The starting design is a 64-residue minibinder that rests its second and third helices, and the loop between them, against a mostly helical patch of a STAS/SEC14 domain-containing protein from Flavobacteriaceae.

Target: MGKVLTYPFGKITIYDNYLIAVMNEGVTILPELNDVLENISNDYFSGKNFVYITHRLNSYAVDPNIYFRTSKIENLVGFAVVSGKKIVIDNTDLESVFLSKPFKTYNNLDEAIKWANDLCES

Starting design: MTEEEFIAVLDRLKEARLQSPEPATEEERRELKQLTREYPKENGPASSRVVRLLKQVFSLFFNN

Computed backbone of the complex, before any changes:
């Protein structure tokens, strides 16, 4: 059972090797979110690697410029997008170009969690 | 390459895809990704105009 952090843009649940973000319907994810992510890295993942998993249950927009600072978070070792909606998955080709970390897409959360645990065991 | 030059390249790619009856090839997709990866190294974060155009161009190359 993970610790739930609630924000105006969505909810982030913290686990041992990964977090799961669910963004709210209709938000635009801007580069300033990296302030929150850096705090989470320091507060919950100090001294260990973690994977960011976004579970795209809602429709929202992403400013791909967010990924410049995200790429510089040293202990963030992977980024996974989970969605059953083809439209949400279609946006990931552009996003993946801006992120300089391993970037994967999955149709279910369990596959993303397995990948995250595998990355952090190495 | 400047922002204006990049926008001009993206506009030409957009127009070419709109005129083409065939899907983009894997080579064309790779070239677009490489071009897009190189732009922010010289220029930093993309302006909202560039981001909007990139989203349009990527949709045409990957979602047709």
């Amino acid at each position: 059972m993970g610790k739930v952090l609630t924000y105006p843009f969505g909810k982030i649940t913290i686990y041992d090797n990964y977090l799961i973000a669910v963004m709210n319907e209709g938000v635009t994810i801007l580069p300033e979110l990296n302030d929150v992510l850096e705090n989470i890295s320091n507060d919950y993942f100090s001294g260990k690697n973690f994977v960011y998993i976004t579970h795209r249950l809602n429709s929202y927009a992403v400013d791909p410029n967010i990924y410049f600072r995200t790429s510089k978070i040293e202990n963030l070792v992977g980024f996974a997008v989970v969605s059953g909606k083809k439209i949400v998955i279609d946006n990931t080709d552009l996003e993946s170009v801006f992120l300089s970390k391993p970037f994967k897409t999955y149709n279910n959360l369990d596959e993303a969690i397995k990948w995250a645990n595998d990355l952090c065991e190495s | 390459m400047t922002e204006e030059e990049f926008i001009a390249v993206l506009d030409r790619l957009k127009e070419a895809r709109l005129q083409s009856p065939e899907p983009a090839t894997e080579e064309e997709r790779r070239e677009l990704k490489q071009l897009t990866r190189e732009y922010p190294k010289e220029n930093g974060p993309a302006s909202s105009r560039v981001v909007r155009l990139l989203k349009q161009v990527f949709s045409l190359f990957f979602n047709n």

The binder covers the target's nonpolar P64, F68, L94, V97 and F98, and makes polar contacts with N65, D93 and the backbone of V62. All structures and binding outcomes here come from computation, not measurement.

What does F62->N do at the end of binder helix 3?

Prediction: A large loss. Binder F62 lies against target D93, and with the small, polar asparagine the mutant cannot be placed reliably. Nonpolar surface may matter here.

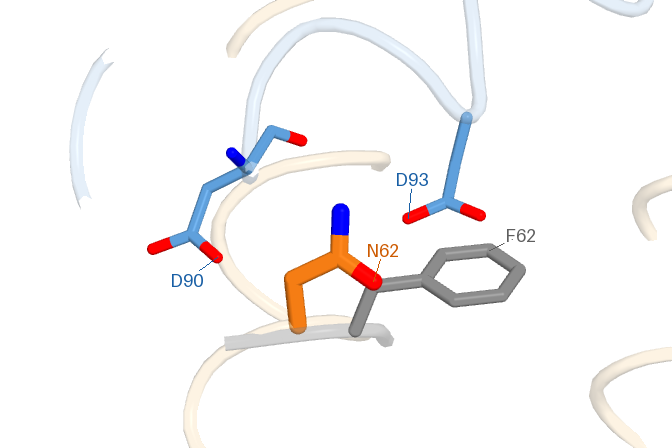
F62->N overlaid on the earlier pose, with the old side chain gray, the new one orange, and target D90 and D93 blue. In every panel, a dashed line is a polar contact in that particular model; only those that persist from model to model count as bonds in the text.

How does K33->I fare in binder helix 2?

Prediction: The predicted loss is large. Binder K33 touches target D93 and V97 and forms a salt bridge with D93. Isoleucine offers that aspartate no polar partner, which may be why no dependable binding mode emerges.

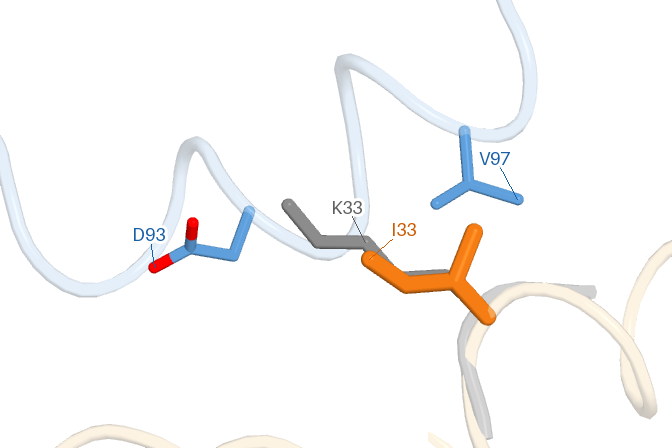
K33->I overlaid on the earlier pose, beside target D93 and V97.

What about K33->L?

Prediction: Again a large loss, with the binder's placement uncertain. Leucine suits a helix better than isoleucine does, so the likelier problem is a nonpolar side chain next to target D93.

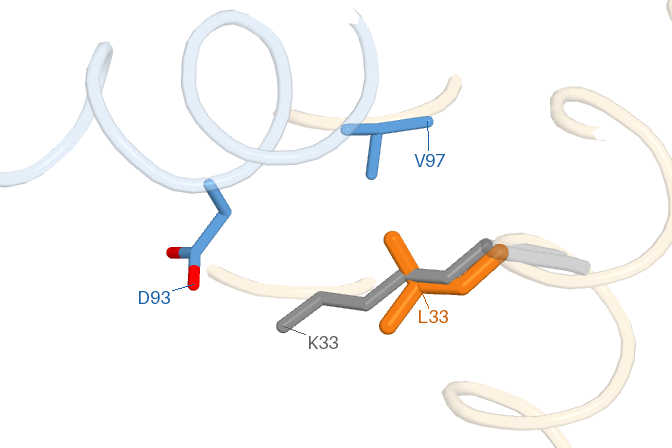
K33->L on the earlier pose, with target D93 and V97.

What happens with P45->E in the binder's connecting loop?

Prediction: A gain, and this mutant becomes the best design so far. Glutamate lies against target N65 and F68 as proline did, while binder K55 picks up a backbone hydrogen bond with target N91. The unchanged local contacts do not explain the gain.

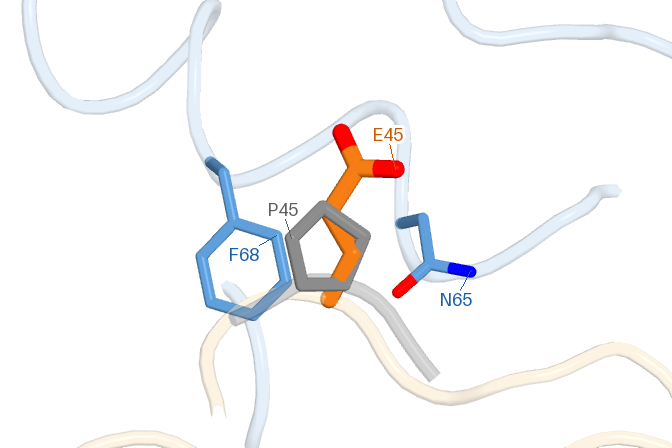
P45->E with target N65 and F68.

How does L54->V in binder helix 3 turn out?

Prediction: It brings a large loss. Binder L54 nestles against target L94 and F98, whereas the mutant finds no convincing fit. Valine is shorter and less suited to a helix, and either could undermine this hydrophobic contact.

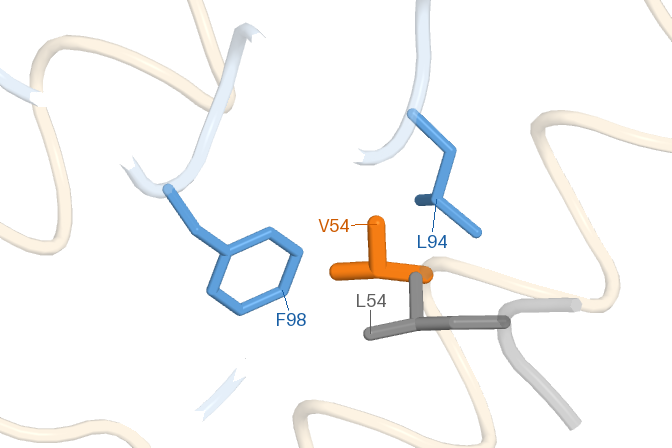
L54->V with target L94 and F98.

What comes of A46->V in the binder's loop?

Prediction: A gain, so the mutation is carried forward with E45. The backbone hydrogen bond to target N65 stays, and valine reaches target F98, although binder K55 gives up its bond to target N91. Covering more of the aromatic ring probably helps.

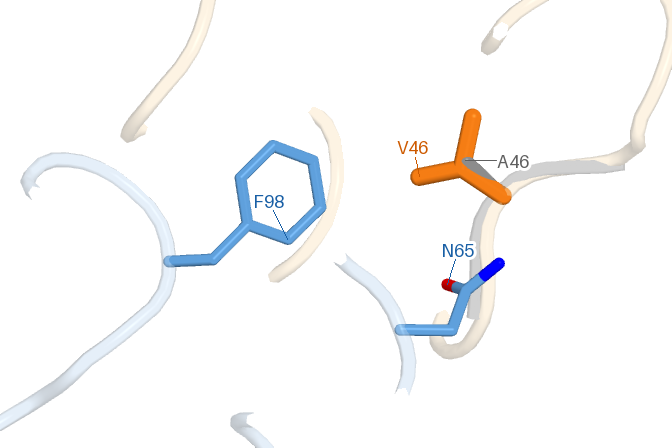
A46->V beside target N65 and F98.

And V46->L at the same position?

Prediction: A loss against the best design so far. Leucine keeps valine's contacts and also presses on target N65 and F68. Target F98 gains contact with binder P40 but loses binder L54, suggesting that the extra bulk disturbs a more useful arrangement.

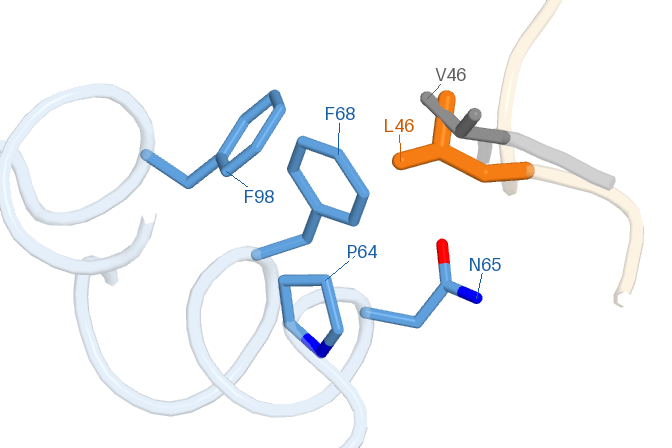
V46->L among target P64, N65, F68 and F98.

What does V46->R do?

Prediction: This too gives a loss. Arginine retains the backbone bond to target N65 and the contact with F98, but binder P40 parts from target F68. A long, charged side chain may fit poorly beside these aromatic rings.

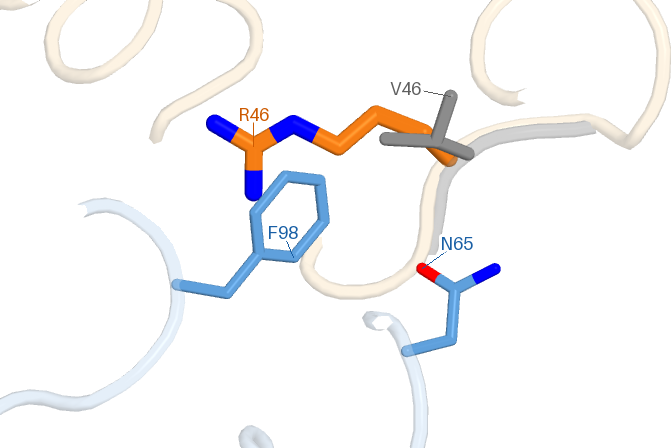
V46->R with target N65 and F98.

How does P40->L in binder helix 2 fare?

Prediction: A gain, and L40 joins E45 and V46 in the best design so far. Proline touched only target F68, while leucine spans F68, V97 and F98, plausibly filling out the hydrophobic interface. Binder N63 also acquires a hydrogen bond to target N91.

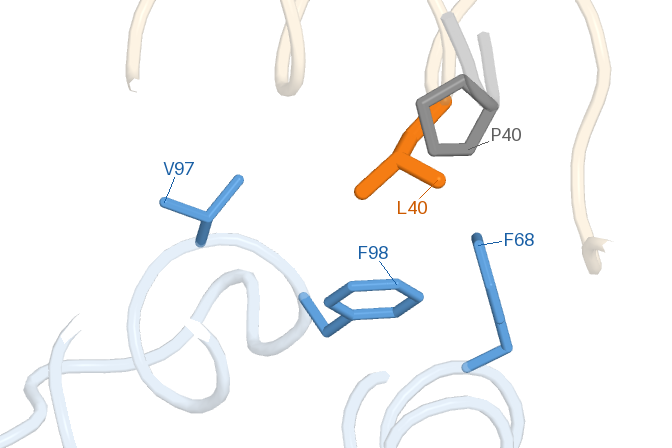
P40->L with target F68, V97 and F98.

What is the effect of V51->E in binder helix 3?

Prediction: Essentially no change, so V51 stays. Glutamate keeps valine's contact with target P64 and also meets the negatively charged D63, while binder N63 loses its bond to target N91. The position appears tolerant even of neighbouring like charges.

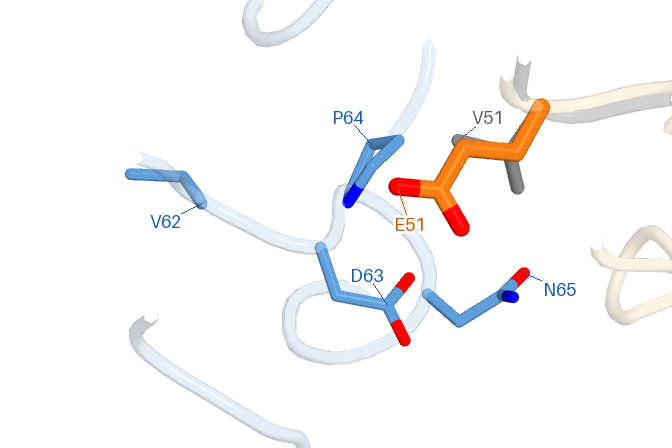
V51->E near target V62, D63, P64 and N65.

What if E45->P restores the binder's original loop residue?

Prediction: Neither gain nor loss, and E45 is retained. Both residues touch target N65 and F68, and binder K55 now also meets target L94. Glutamate's earlier advantage seems to have faded with V46 and L40 present.

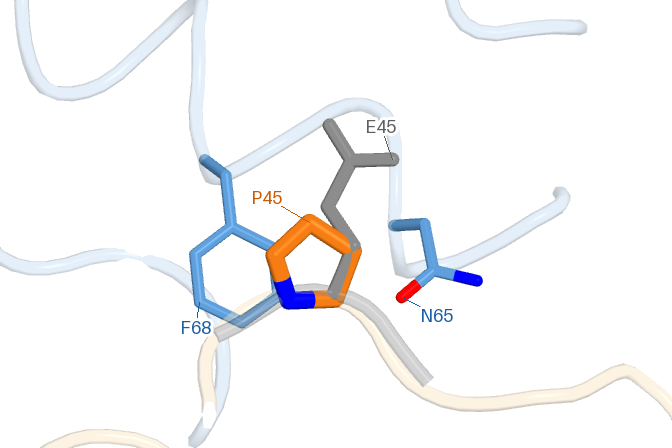
E45->P with target N65 and F68.

How does the binder's loop respond to V46->P?

Prediction: With a loss. Proline keeps the backbone bond to target N65 and the contact with F98, and adds packing against N65 and F68, but binder N63 lets go of target N91. Its rigid ring may constrain the loop unfavorably.

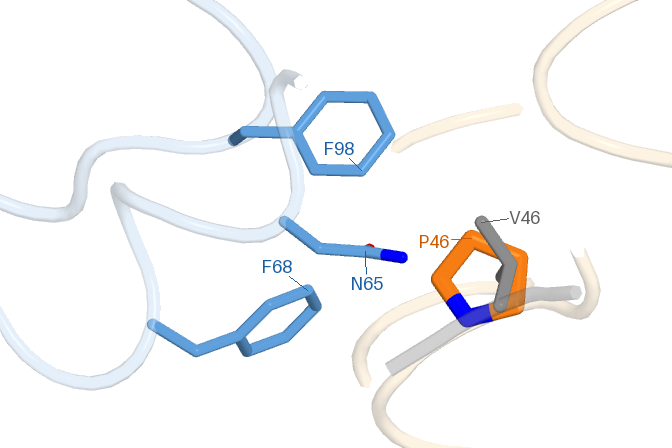
V46->P beside target N65, F68 and F98.

What does L40->Y do in binder helix 2?

Prediction: A large loss follows. Tyrosine still meets target F68 and F98 but misses V97, which leucine reached. Its broad, polar-tipped ring probably fits this hydrophobic space poorly.

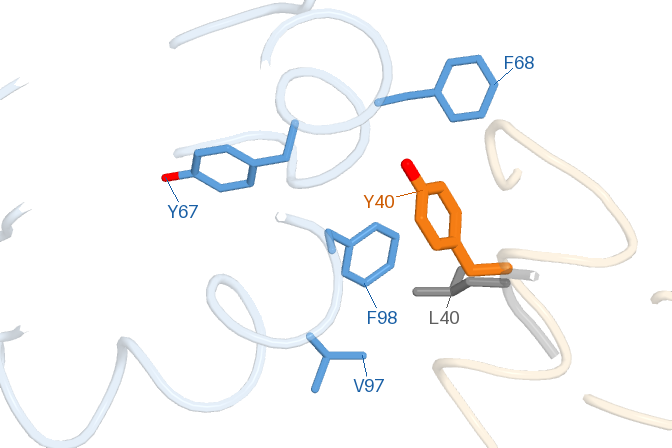
L40->Y among target Y67, F68, V97 and F98.

What about R37->K, a turn earlier in that helix?

Prediction: Little changes, and R37 remains. Arginine only grazes target V97 in the best design so far. Lysine keeps the positive charge and sits more fully against V97, with no evident benefit.

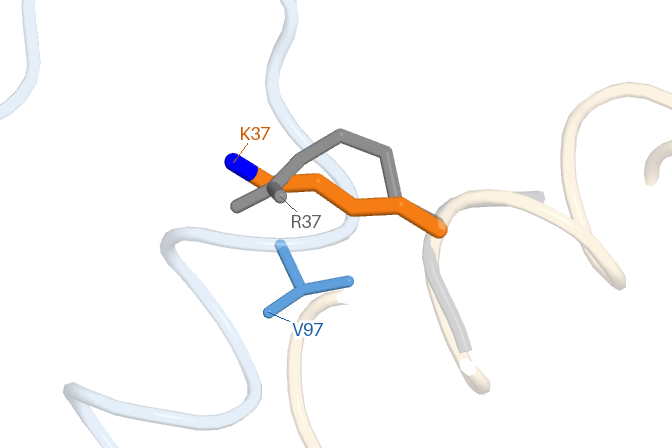
R37->K with target V97.

How does F62->V in binder helix 3 fare?

Prediction: It comes out level and is not adopted. The contact shifts from target D93 to D90. Valine's nonpolar character may explain why it is tolerated where asparagine was not, though asparagine was tested in the starting design.

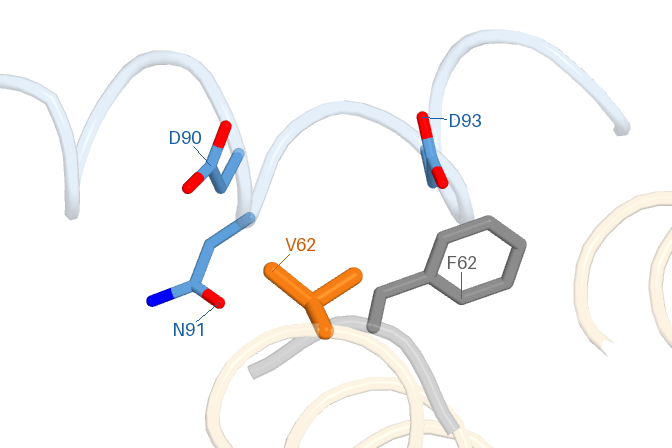
F62->V near target D90, N91 and D93.

What happens when V46->A returns alanine to the binder's loop?

Prediction: A loss. Alanine keeps the backbone bond to target N65 and here even touches F98, but binder L40 loses target V97 and binder N63 loses target N91. Valine may therefore help seat the surrounding interface as well.

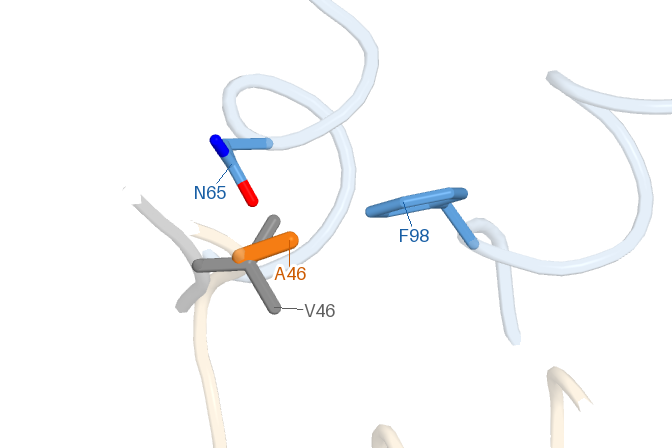
V46->A with target N65 and F98.

What does K33->N do in binder helix 2?

Prediction: No appreciable change, so K33 stays. Asparagine touches target V97 but gives up D93 and the salt bridge, and binder N63 loses its bond to target N91. The salt bridge thus looks dispensable in this design. Either polarity is enough, or the improved interface absorbs a change that the starting design could not.

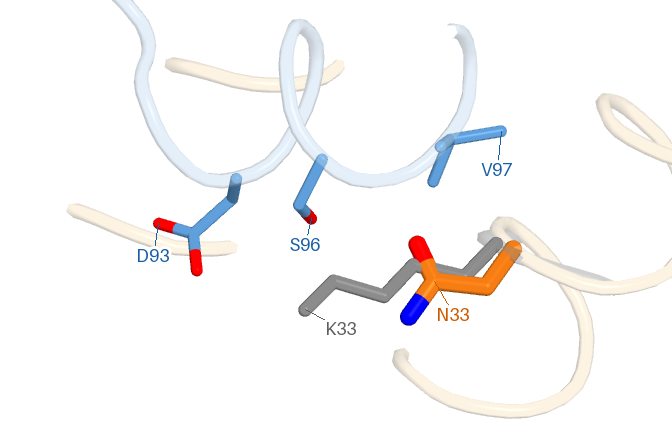
K33->N beside target D93, S96 and V97.

How does F58->Y in binder helix 3 turn out?

Prediction: About even, and F58 is kept. Tyrosine still lies on target D93 and L94 but leaves V97, while the hydrogen bond from binder N63 moves from target N91 to D90. The shared aromatic ring seems to preserve enough of the packing.

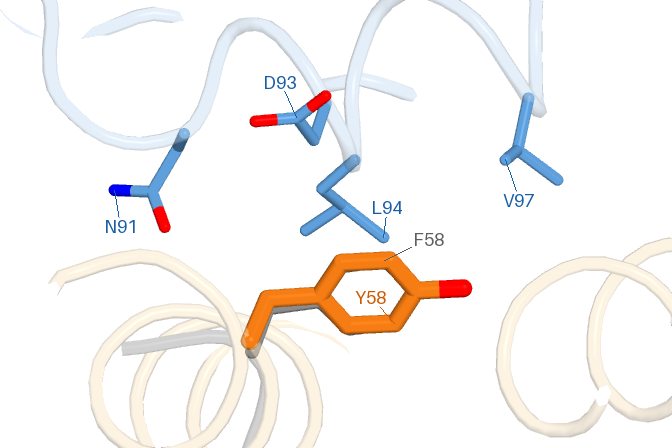
F58->Y with target N91, D93, L94 and V97.

What comes of F62->L, further along that helix?

Prediction: No clear gain or loss, leaving F62 in place. Leucine keeps the contact with target D93 and adds D90, while binder N63 loses its bond to target N91. This again suggests that a nonpolar side chain can serve here without being aromatic.

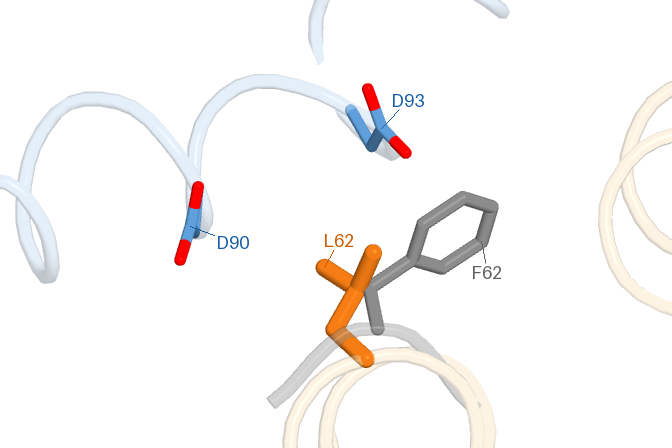
F62->L with target D90 and D93.

The best design overall carries P40->L, P45->E and A46->V. It shows a large predicted gain over the start, and its interface is modelled with confidence.

Final design: MTEEEFIAVLDRLKEARLQSPEPATEEERRELKQLTREYLKENGEVSSRVVRLLKQVFSLFFNN

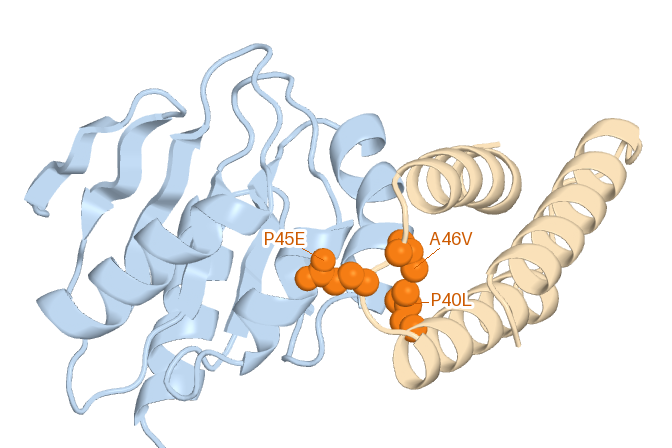
The whole final complex, with the target pale blue, the binder pale orange, and the side chains changed by P40->L, P45->E and A46->V as orange spheres.

The predictions favor a binder that covers target F68, L94, V97 and F98 with nonpolar side chains of closely matched size. On the binder, that means leucine at 40 over proline or tyrosine, leucine at 54 over valine, and phenylalanine or tyrosine at 58. At binder position 46, whose backbone bonds to target N65, valine does better than alanine, leucine, arginine or proline, even though some of these touch more of the target.

Near target D93, the predictions favor a polar residue at binder position 33 and a nonpolar one at 62. Isoleucine or leucine at 33 and asparagine at 62 are best avoided, with the caution that they were tested only in the starting design. Binder T36 against target V97 and binder K55 bonding to the backbone of target V62 are present in both the starting and final designs, but neither was varied. Once L40 and V46 are in place, the binder has room for lysine at 37, proline at 45 or glutamate at 51 with little change in predicted binding.